The target was a periplasmic binding protein.

Target sequence: MHRIVSLAPSATAIVRALDAGDRLVGVTAHCEVEGVPRLGGWLNPDLDRLADLDPDLVLTNDHLQADLREELCDRGFTVAHAEPVTLDDVLTTFRTIGDAIGLSDRGQSLEARARDRIDRIRAGTPDGEDRPVVYCEEWGDPPMAAGNWVPEAVRVAGGRYPFVEPGERSREVERETVEATDPAVAIVHHCGAGEPSTQPLVEREWDLDATVHVIDDSLLNQPSPRLLDGIERLASIVSAV

Starting minibinder sequence: MIVTRDEFFEIMKEVAKEPKKGLILLMLLARNGEIDAMYEEYLENVDSGITARDFVKEVAEEYGKLL

Predicted starting complex, target first:
């Protein structure tokens, strides 16, 4: 596989973590790669321009891309498609994308290092029912508690997360529900925030004794290798409680 | 009038506020960087006379169908 088109920022990040960024011939508008043609949005890319790039493989990495995947297959492209929602799903994509691009050894190594990193974080956190509640808010109005892999990220980091079950979508929460859990930590990681800040939560009149922190949305909101940095940041915050 | 990227994002948040499906879609789009791509597409279409609000409503309706 010499010519890869990545249609998801998370898949682009994985390819780069496999040290294969030089194989990328097309990406979506917001991938962090220099000098690679942009194909537009991740749900509505320019398929004619994609065809002109003559890729060997197209990567998709979100359940919302399922219809796009079918259109790409109908046009005769080879597509590697995943729909990660749990932490295990995210880590598995490091290996399966490595397999898809013909770098199986690198994919297995990336997955193994990621799992070792998670194991080290988990081993350094306390066991038991005294773990602090951590509220993670990925959207402010209405307030949305983060779902998917975030509940597991919090548990690895030494916290408790009663708002959303692992693998379930983010959900709107009520003030009273959050207050009743008495969180020790609140994390603001709002999607798309240009200037991340604690102020959207702090200025809200909720009765919380939590320490309030920002984690950049790229560290918690995407199923990419950067999620491991987000988990380490969470662990650092939780340990200081 | 042509709005800024920040004004465009505020319009997206307002349009997506109701119904909840639209908000979920907006949140997913922001997570994958789609907002900037939508703003660039809006800018490419301003000569048609479409307002930012109408453009965002069309996007929210289309992406709401995907959920």
């Amino acid at each position: 596989m010499h010519r890869i088109v990545s249609l998801a920022p998370s898949a682009t990040a994985i390819v780069r973590a496999l040290d294969a960024g030089d194989r990328l011939v097309g990406v979506t508008a917001h991938c962090e790669v220099e000098g690679v043609p942009r194909l537009g949005g991740w749900l509505n890319p320019d398929l004619d321009r994609l065809a002109d790039l003559d890729p060997d493989l197209v990567l998709t990495n979100d359940h919302l891309q399922a219809d796009l995947r079918e259109e790409l297959c109908d046009r005769g492209f080879t597509v590697a498609h995943a729909e990660p929602v749990t932490l295990d799903d995210v880590l598995t994509t490091f290996r399966t994308i490595g397999d898809a691009i013909g770098l199986s050894d690198r994919g297995q190594s990336l997955e193994a290092r990621a799992r070792d990193r998670i194991d080290r974080i988990r081993a350094g956190t306390p066991d038991g029912e005294d773990r602090p509640v951590v509220y993670c808010e990925e959207w402010g109005d209405p307030p949305m508690a983060a779902g998917n892999w975030v509940p597991e990220a919090v548990r690895v980091a030494g916290g408790r997360y009663p708002f959303v079950e692992p693998g379930e979508r983010s959900r709107e929460v009520e003030r009273e529900t959050v207050e009743a859990t008495d969180p020790a930590v609140a994390i603001v990681h709002h999607c798309g925030a240009g200037e991340p800040s604690t102020q959207p939560l702090v200025e809200r009149e909720w009765d919380l004794d939590a320490t309030v922190h920002v984690i950049d949305d790229s560290l918690l909101n995407q199923p990419s290798p950067r999620l491991l940095d987000g988990i380490e940041r969470l662990a650092s915050i939780v340990s200081a409680v | 009038m042509i709005v800024t990227r920040d004004e465009f994002f505020e319009i997206m948040k307002e349009v997506a506020k109701e119904p909840k499906k639209g908000l979920i879609l907006l949140m997913l789009l922001a997570r994958n960087g789609e907002i900037d791509a939508m703003y660039e597409e809006y800018l490419e279409n301003v000569d048609s006379g479409i307002t930012a609000r109408d453009f965002v409503k069309e996007v929210a309706e289309e992406y709401g169908k995907l959920l």

All structures and binding outcomes described here were predicted by computation rather than measured.

Variant D36E — predicted effect: neutral for binding. In helix 3 of the binder, aspartate and the longer glutamate both lay against target H30. With charge and contact preserved, the extra length seemed to add little, and the starting design remained the reference.

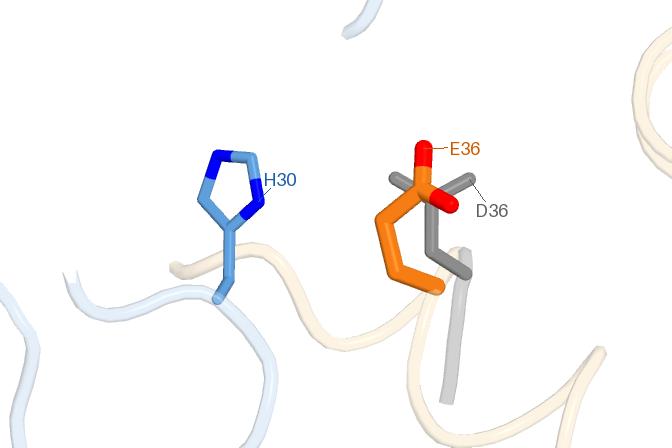
D36E beside target H30, with the old side chain in gray, the new one in orange and target residues in blue. Only one of the repeated predictions is pictured each time, with dashes for its possible hydrogen bonds; the text goes by what most predictions agree on, which may be fewer bonds.

With L66F, the modelled complex stayed about as stable as before. The leucine in helix 4 had only grazed target L43, L64 and D67, and phenylalanine found no lasting contact, so there was probably little to lose. The substitution was not kept.

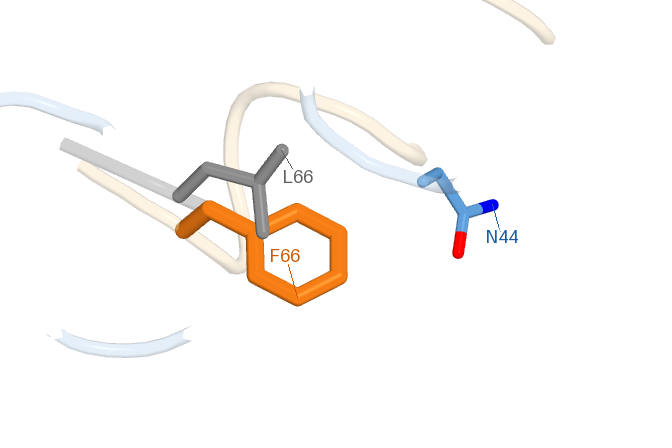
L66F near target N44, with the old binder laid onto the new pose.

Binding with K17H and L66W was predicted to worsen. Binder K17, in helix 1, had formed a salt bridge with target D141, while L66 made only glancing contacts. The variant could not be placed reliably. A mostly uncharged histidine might have forfeited the bridge, but the bulky tryptophan could also have contributed. Both were dropped.

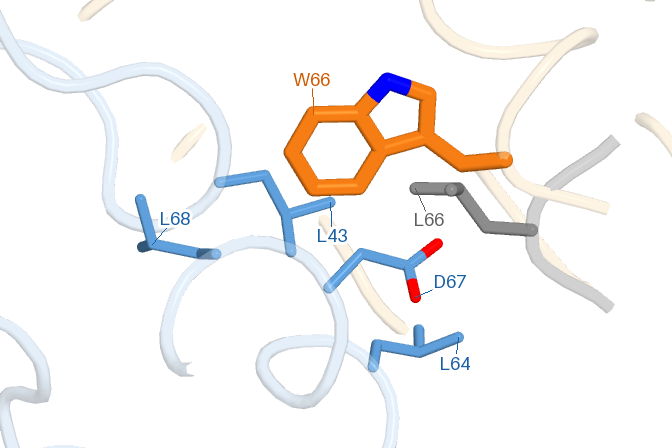
L66W with target L43, L64, D67 and L68.

Variant R31M — predicted effect: unfavorable for binding. The arginine in helix 2 had rested against target N221 and Q222, hydrogen-bonding to the backbone of N221 and, through its own backbone, to Q222. The variant's position was uncertain, but methionine's inability to donate side-chain hydrogen bonds offered a plausible explanation. R31 stayed.

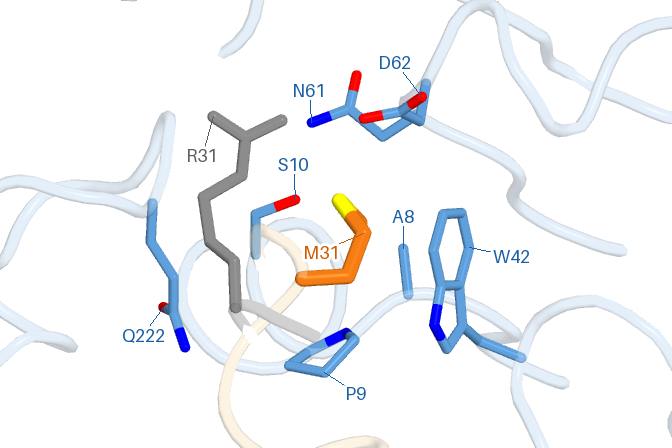
R31M with target A8, P9, S10, W42, N61, D62 and Q222.

Owing to L23A and Y63W together, the modelled complex strengthened. In helix 2, alanine only brushed target W139 and P142, where leucine had packed. In helix 4, tryptophan gave up the tyrosine's contact with target L43. Binder R31 gained a contact with target C191, but the reduced packing at the substituted sites did not explain the benefit. The pair entered the reference.

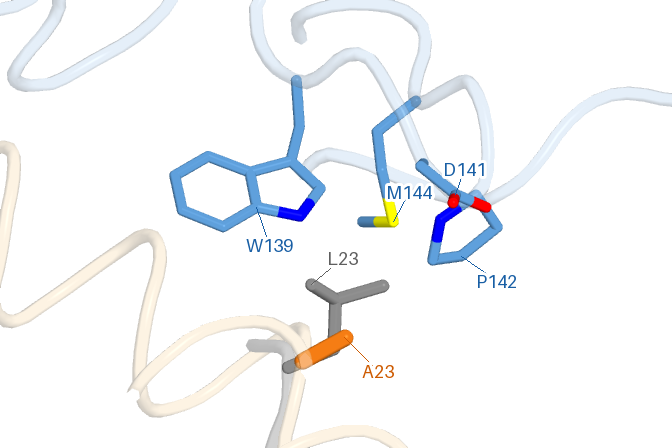
L23A with target W139, D141, P142 and M144.

Predicted binding with F9H worsened sharply. The phenylalanine in helix 1 had sat against target W139 and G192, and the variant had no dependable bound arrangement. Histidine, smaller and more polar, was probably a poor partner for the tryptophan's broad nonpolar face. The reference kept F9.

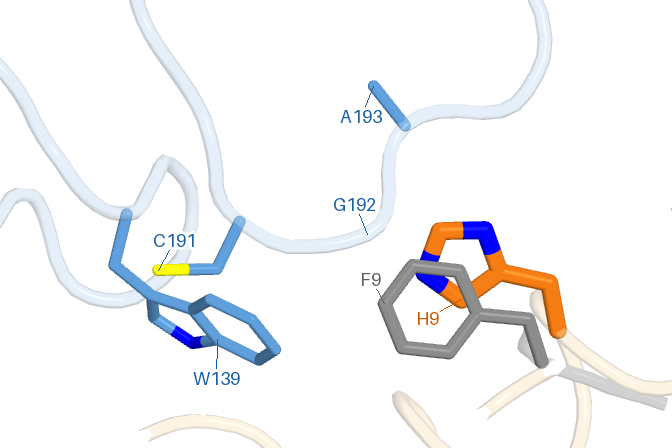
F9H with target W139, C191, G192 and A193, the variant laid onto the earlier design's pose.

Variant E34N with D36Q — predicted effect: strongly unfavorable for binding. In helix 3, E34 had packed against target W42 and hydrogen-bonded to its backbone, while D36 touched target H30. Replacing both acids with neutral amides left the binder's placement unresolved. This variant alone could not separate their effects, and neither was retained.

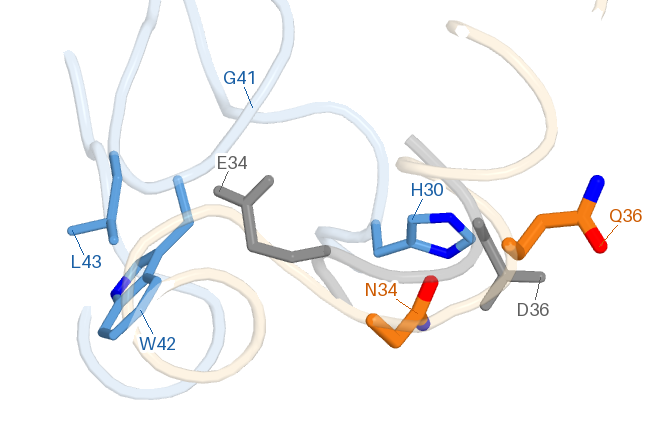
E34N and D36Q with target H30, G41, W42 and L43, the variant laid onto the earlier design's pose.

Owing to A37V, the complex was predicted to strengthen. The alanine in helix 3 had scarcely reached target A29 and G41, whereas valine settled against G41. Glycine has no side chain to cover its backbone, so valine's added methyl groups plausibly filled the space beside it. This variant became the reference.

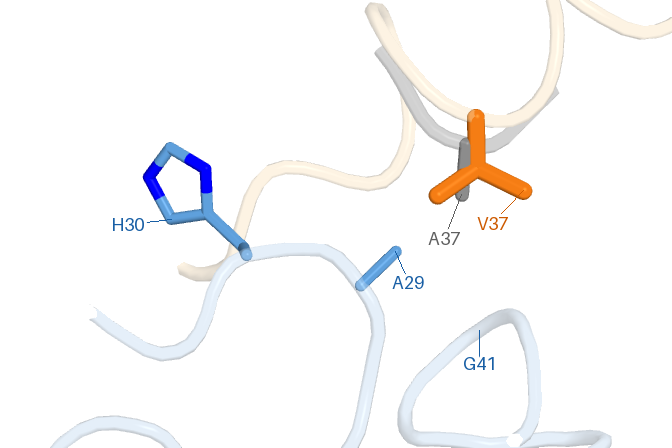
A37V with target A29, H30 and G41.

Computed binding with E34N alone worsened greatly. Glutamate had lain against target G41 and W42 and hydrogen-bonded to the W42 backbone. Asparagine held no consistent contact, and the binder adopted a different pose. The shorter, neutral side chain apparently could not anchor helix 3, even with D36 intact, and it was discarded.

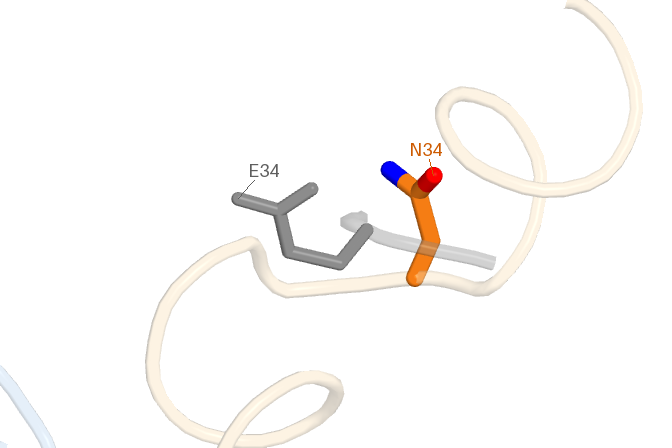
E34N with the old binder laid onto the new pose and no target residue close enough to draw.

Variant W63Y — predicted effect: neutral for binding. Restoring tyrosine in helix 4 recovered the contact with target L43 that tryptophan lacked. That contact brought no clear advantage in this background, so the reference retained W63.

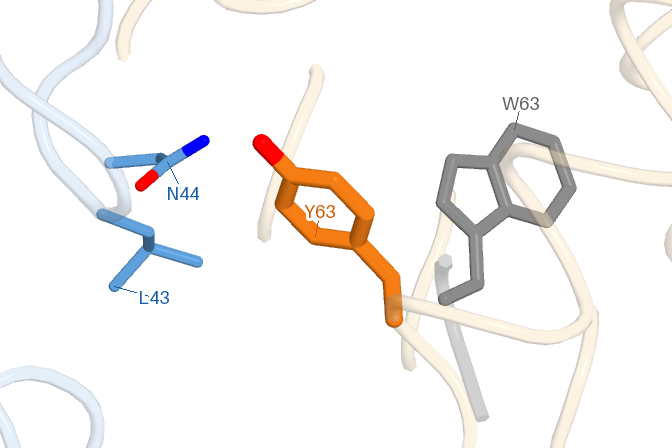
W63Y with target L43 and N44.

Owing to I24L, the modelled complex grew stronger. In helix 2, isoleucine had touched target M144, whereas leucine leaned on target R169. Binder A30 gained packing against target W139, although binder M27 and N32 lost their contacts with target M144 and P9, respectively. Moving the side-chain branch may have let the helix seat better, and leucine also generally favors helices. L24 joined the reference.

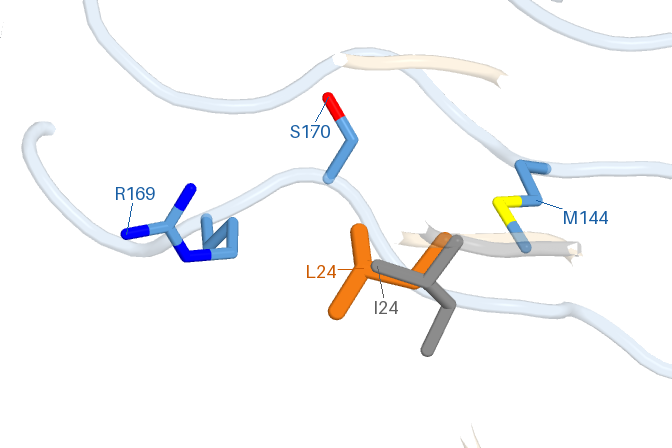
I24L with target M144, R169 and S170.

Binding with W63Y, now in the L24 background, was predicted to improve. Tyrosine again reached target L43, where tryptophan had no stable contact. Binder L24 and M27 also gained packing on target M144, and binder L66 on target D67. In helix 1, R5 and F9 lost contact with target G192, and K13 with target W139. The previously neutral substitution thus seemed to depend on the residue at binder position 24. It was carried forward.

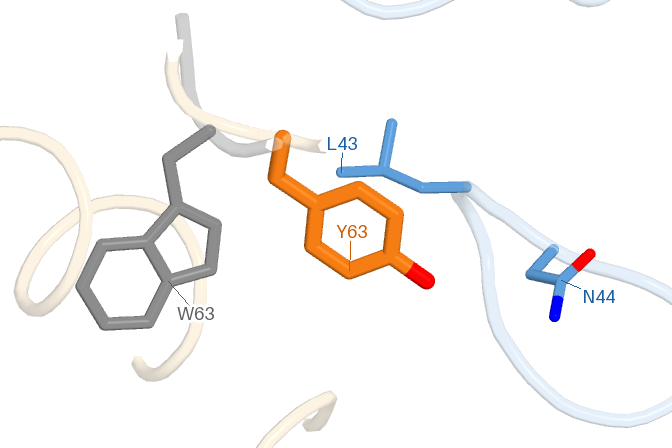
W63Y with target L43 and N44, the old binder laid onto the new pose.

Variant R31I — predicted effect: strongly unfavorable for binding. In the reference, arginine formed a salt bridge with target E138, packed against C191 and N221, and made hydrogen bonds with N221 and Q222. Isoleucine touched target N221 and Q222, and its backbone bonded to target H30, but the arginine's polar network was gone. As with methionine, a nonpolar side chain appeared to be no replacement, and R31 remained.

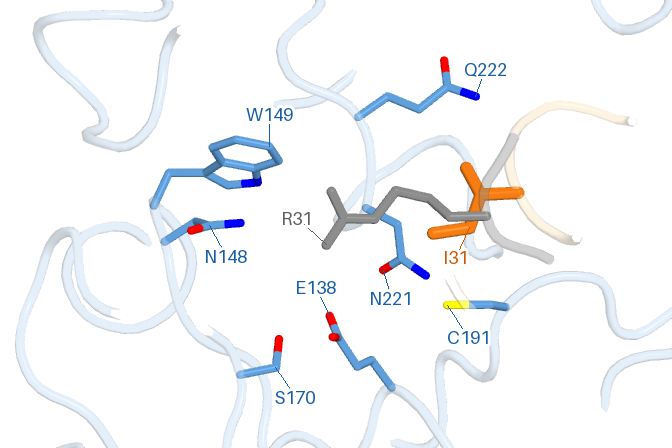
R31I with target E138, N148, W149, S170, C191, N221 and Q222.

Owing to E34D, the computed complex weakened markedly. Aspartate preserved the charge, the packing on target G41 and W42, and the bond to the W42 backbone, so local contacts did not explain the loss. Elsewhere, helix 1 gained contacts, but binder R31 lost its hydrogen bond to target N221 and binder Y63 left target L43. The shorter side chain may have kept its hold by pulling the binder out of position. E34 was kept.

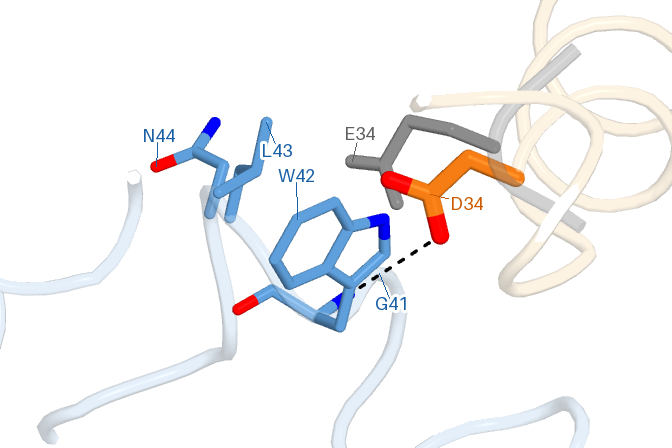
E34D with target G41, W42, L43 and N44.

Binding with K13Q was predicted to worsen. The lysine in helix 1 had no persistent target contact, and glutamine only skimmed target W139 and D141. Binder R5 and F9 gained contacts around target G192, while binder M27 lost target C191 and binder R31 lost its bond to target N221. That shift, or the removal of positive charge near target D141, might have been responsible. The reference was unchanged.

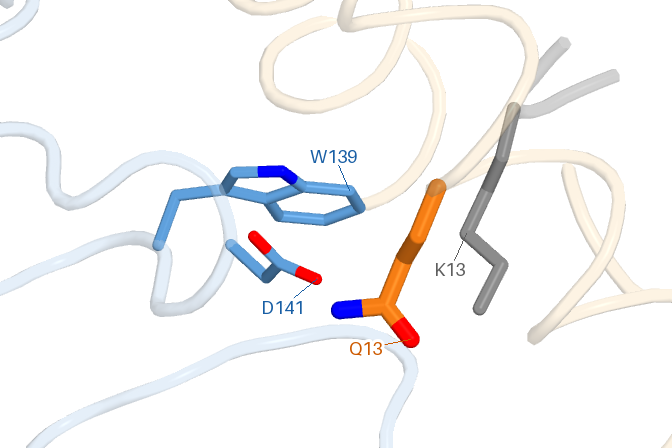
K13Q with target W139 and D141.

The best design carried L23A, I24L and A37V, with position 63 back at its original tyrosine. Its predicted binding was far better than that of the starting design, and its interface was modelled with confidence.

Final sequence: MIVTRDEFFEIMKEVAKEPKKGALLLMLLARNGEIDVMYEEYLENVDSGITARDFVKEVAEEYGKLL

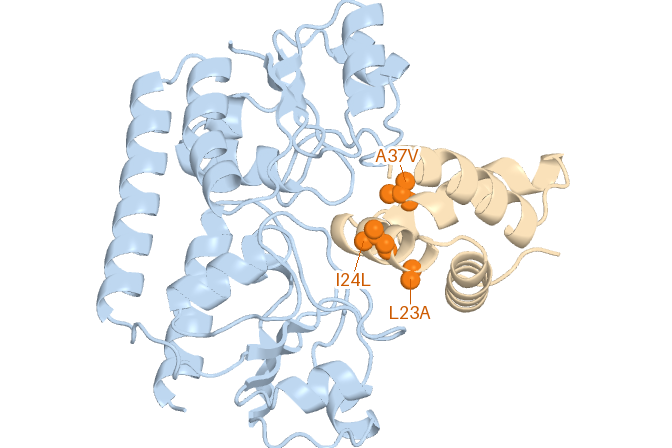
The whole final complex, with the target in pale blue, the binder in pale orange and side chains that differ from the start as orange spheres.

Overall, the predictions favored a binder with long, charged anchors: R31 against target E138 and N221, and E34 against the backbone of target W42. Nonpolar packing accompanied them, with aromatic F9 joining binder L26, M27 and A30 around target W139, although those three were never varied. The favored design also had leucine at 24 beside target M144 and R169, valine at 37 against target G41 and, once L24 was present, tyrosine at 63 against target L43. Alanine was accommodated at 23 but never tested alone, while D36E and L66F made little difference.

The changes to avoid, by these predictions, were nonpolar replacements at binder position 31, shorter side chains at 34 even with the charge preserved, histidine at 9, glutamine at 13, and K17H combined with L66W.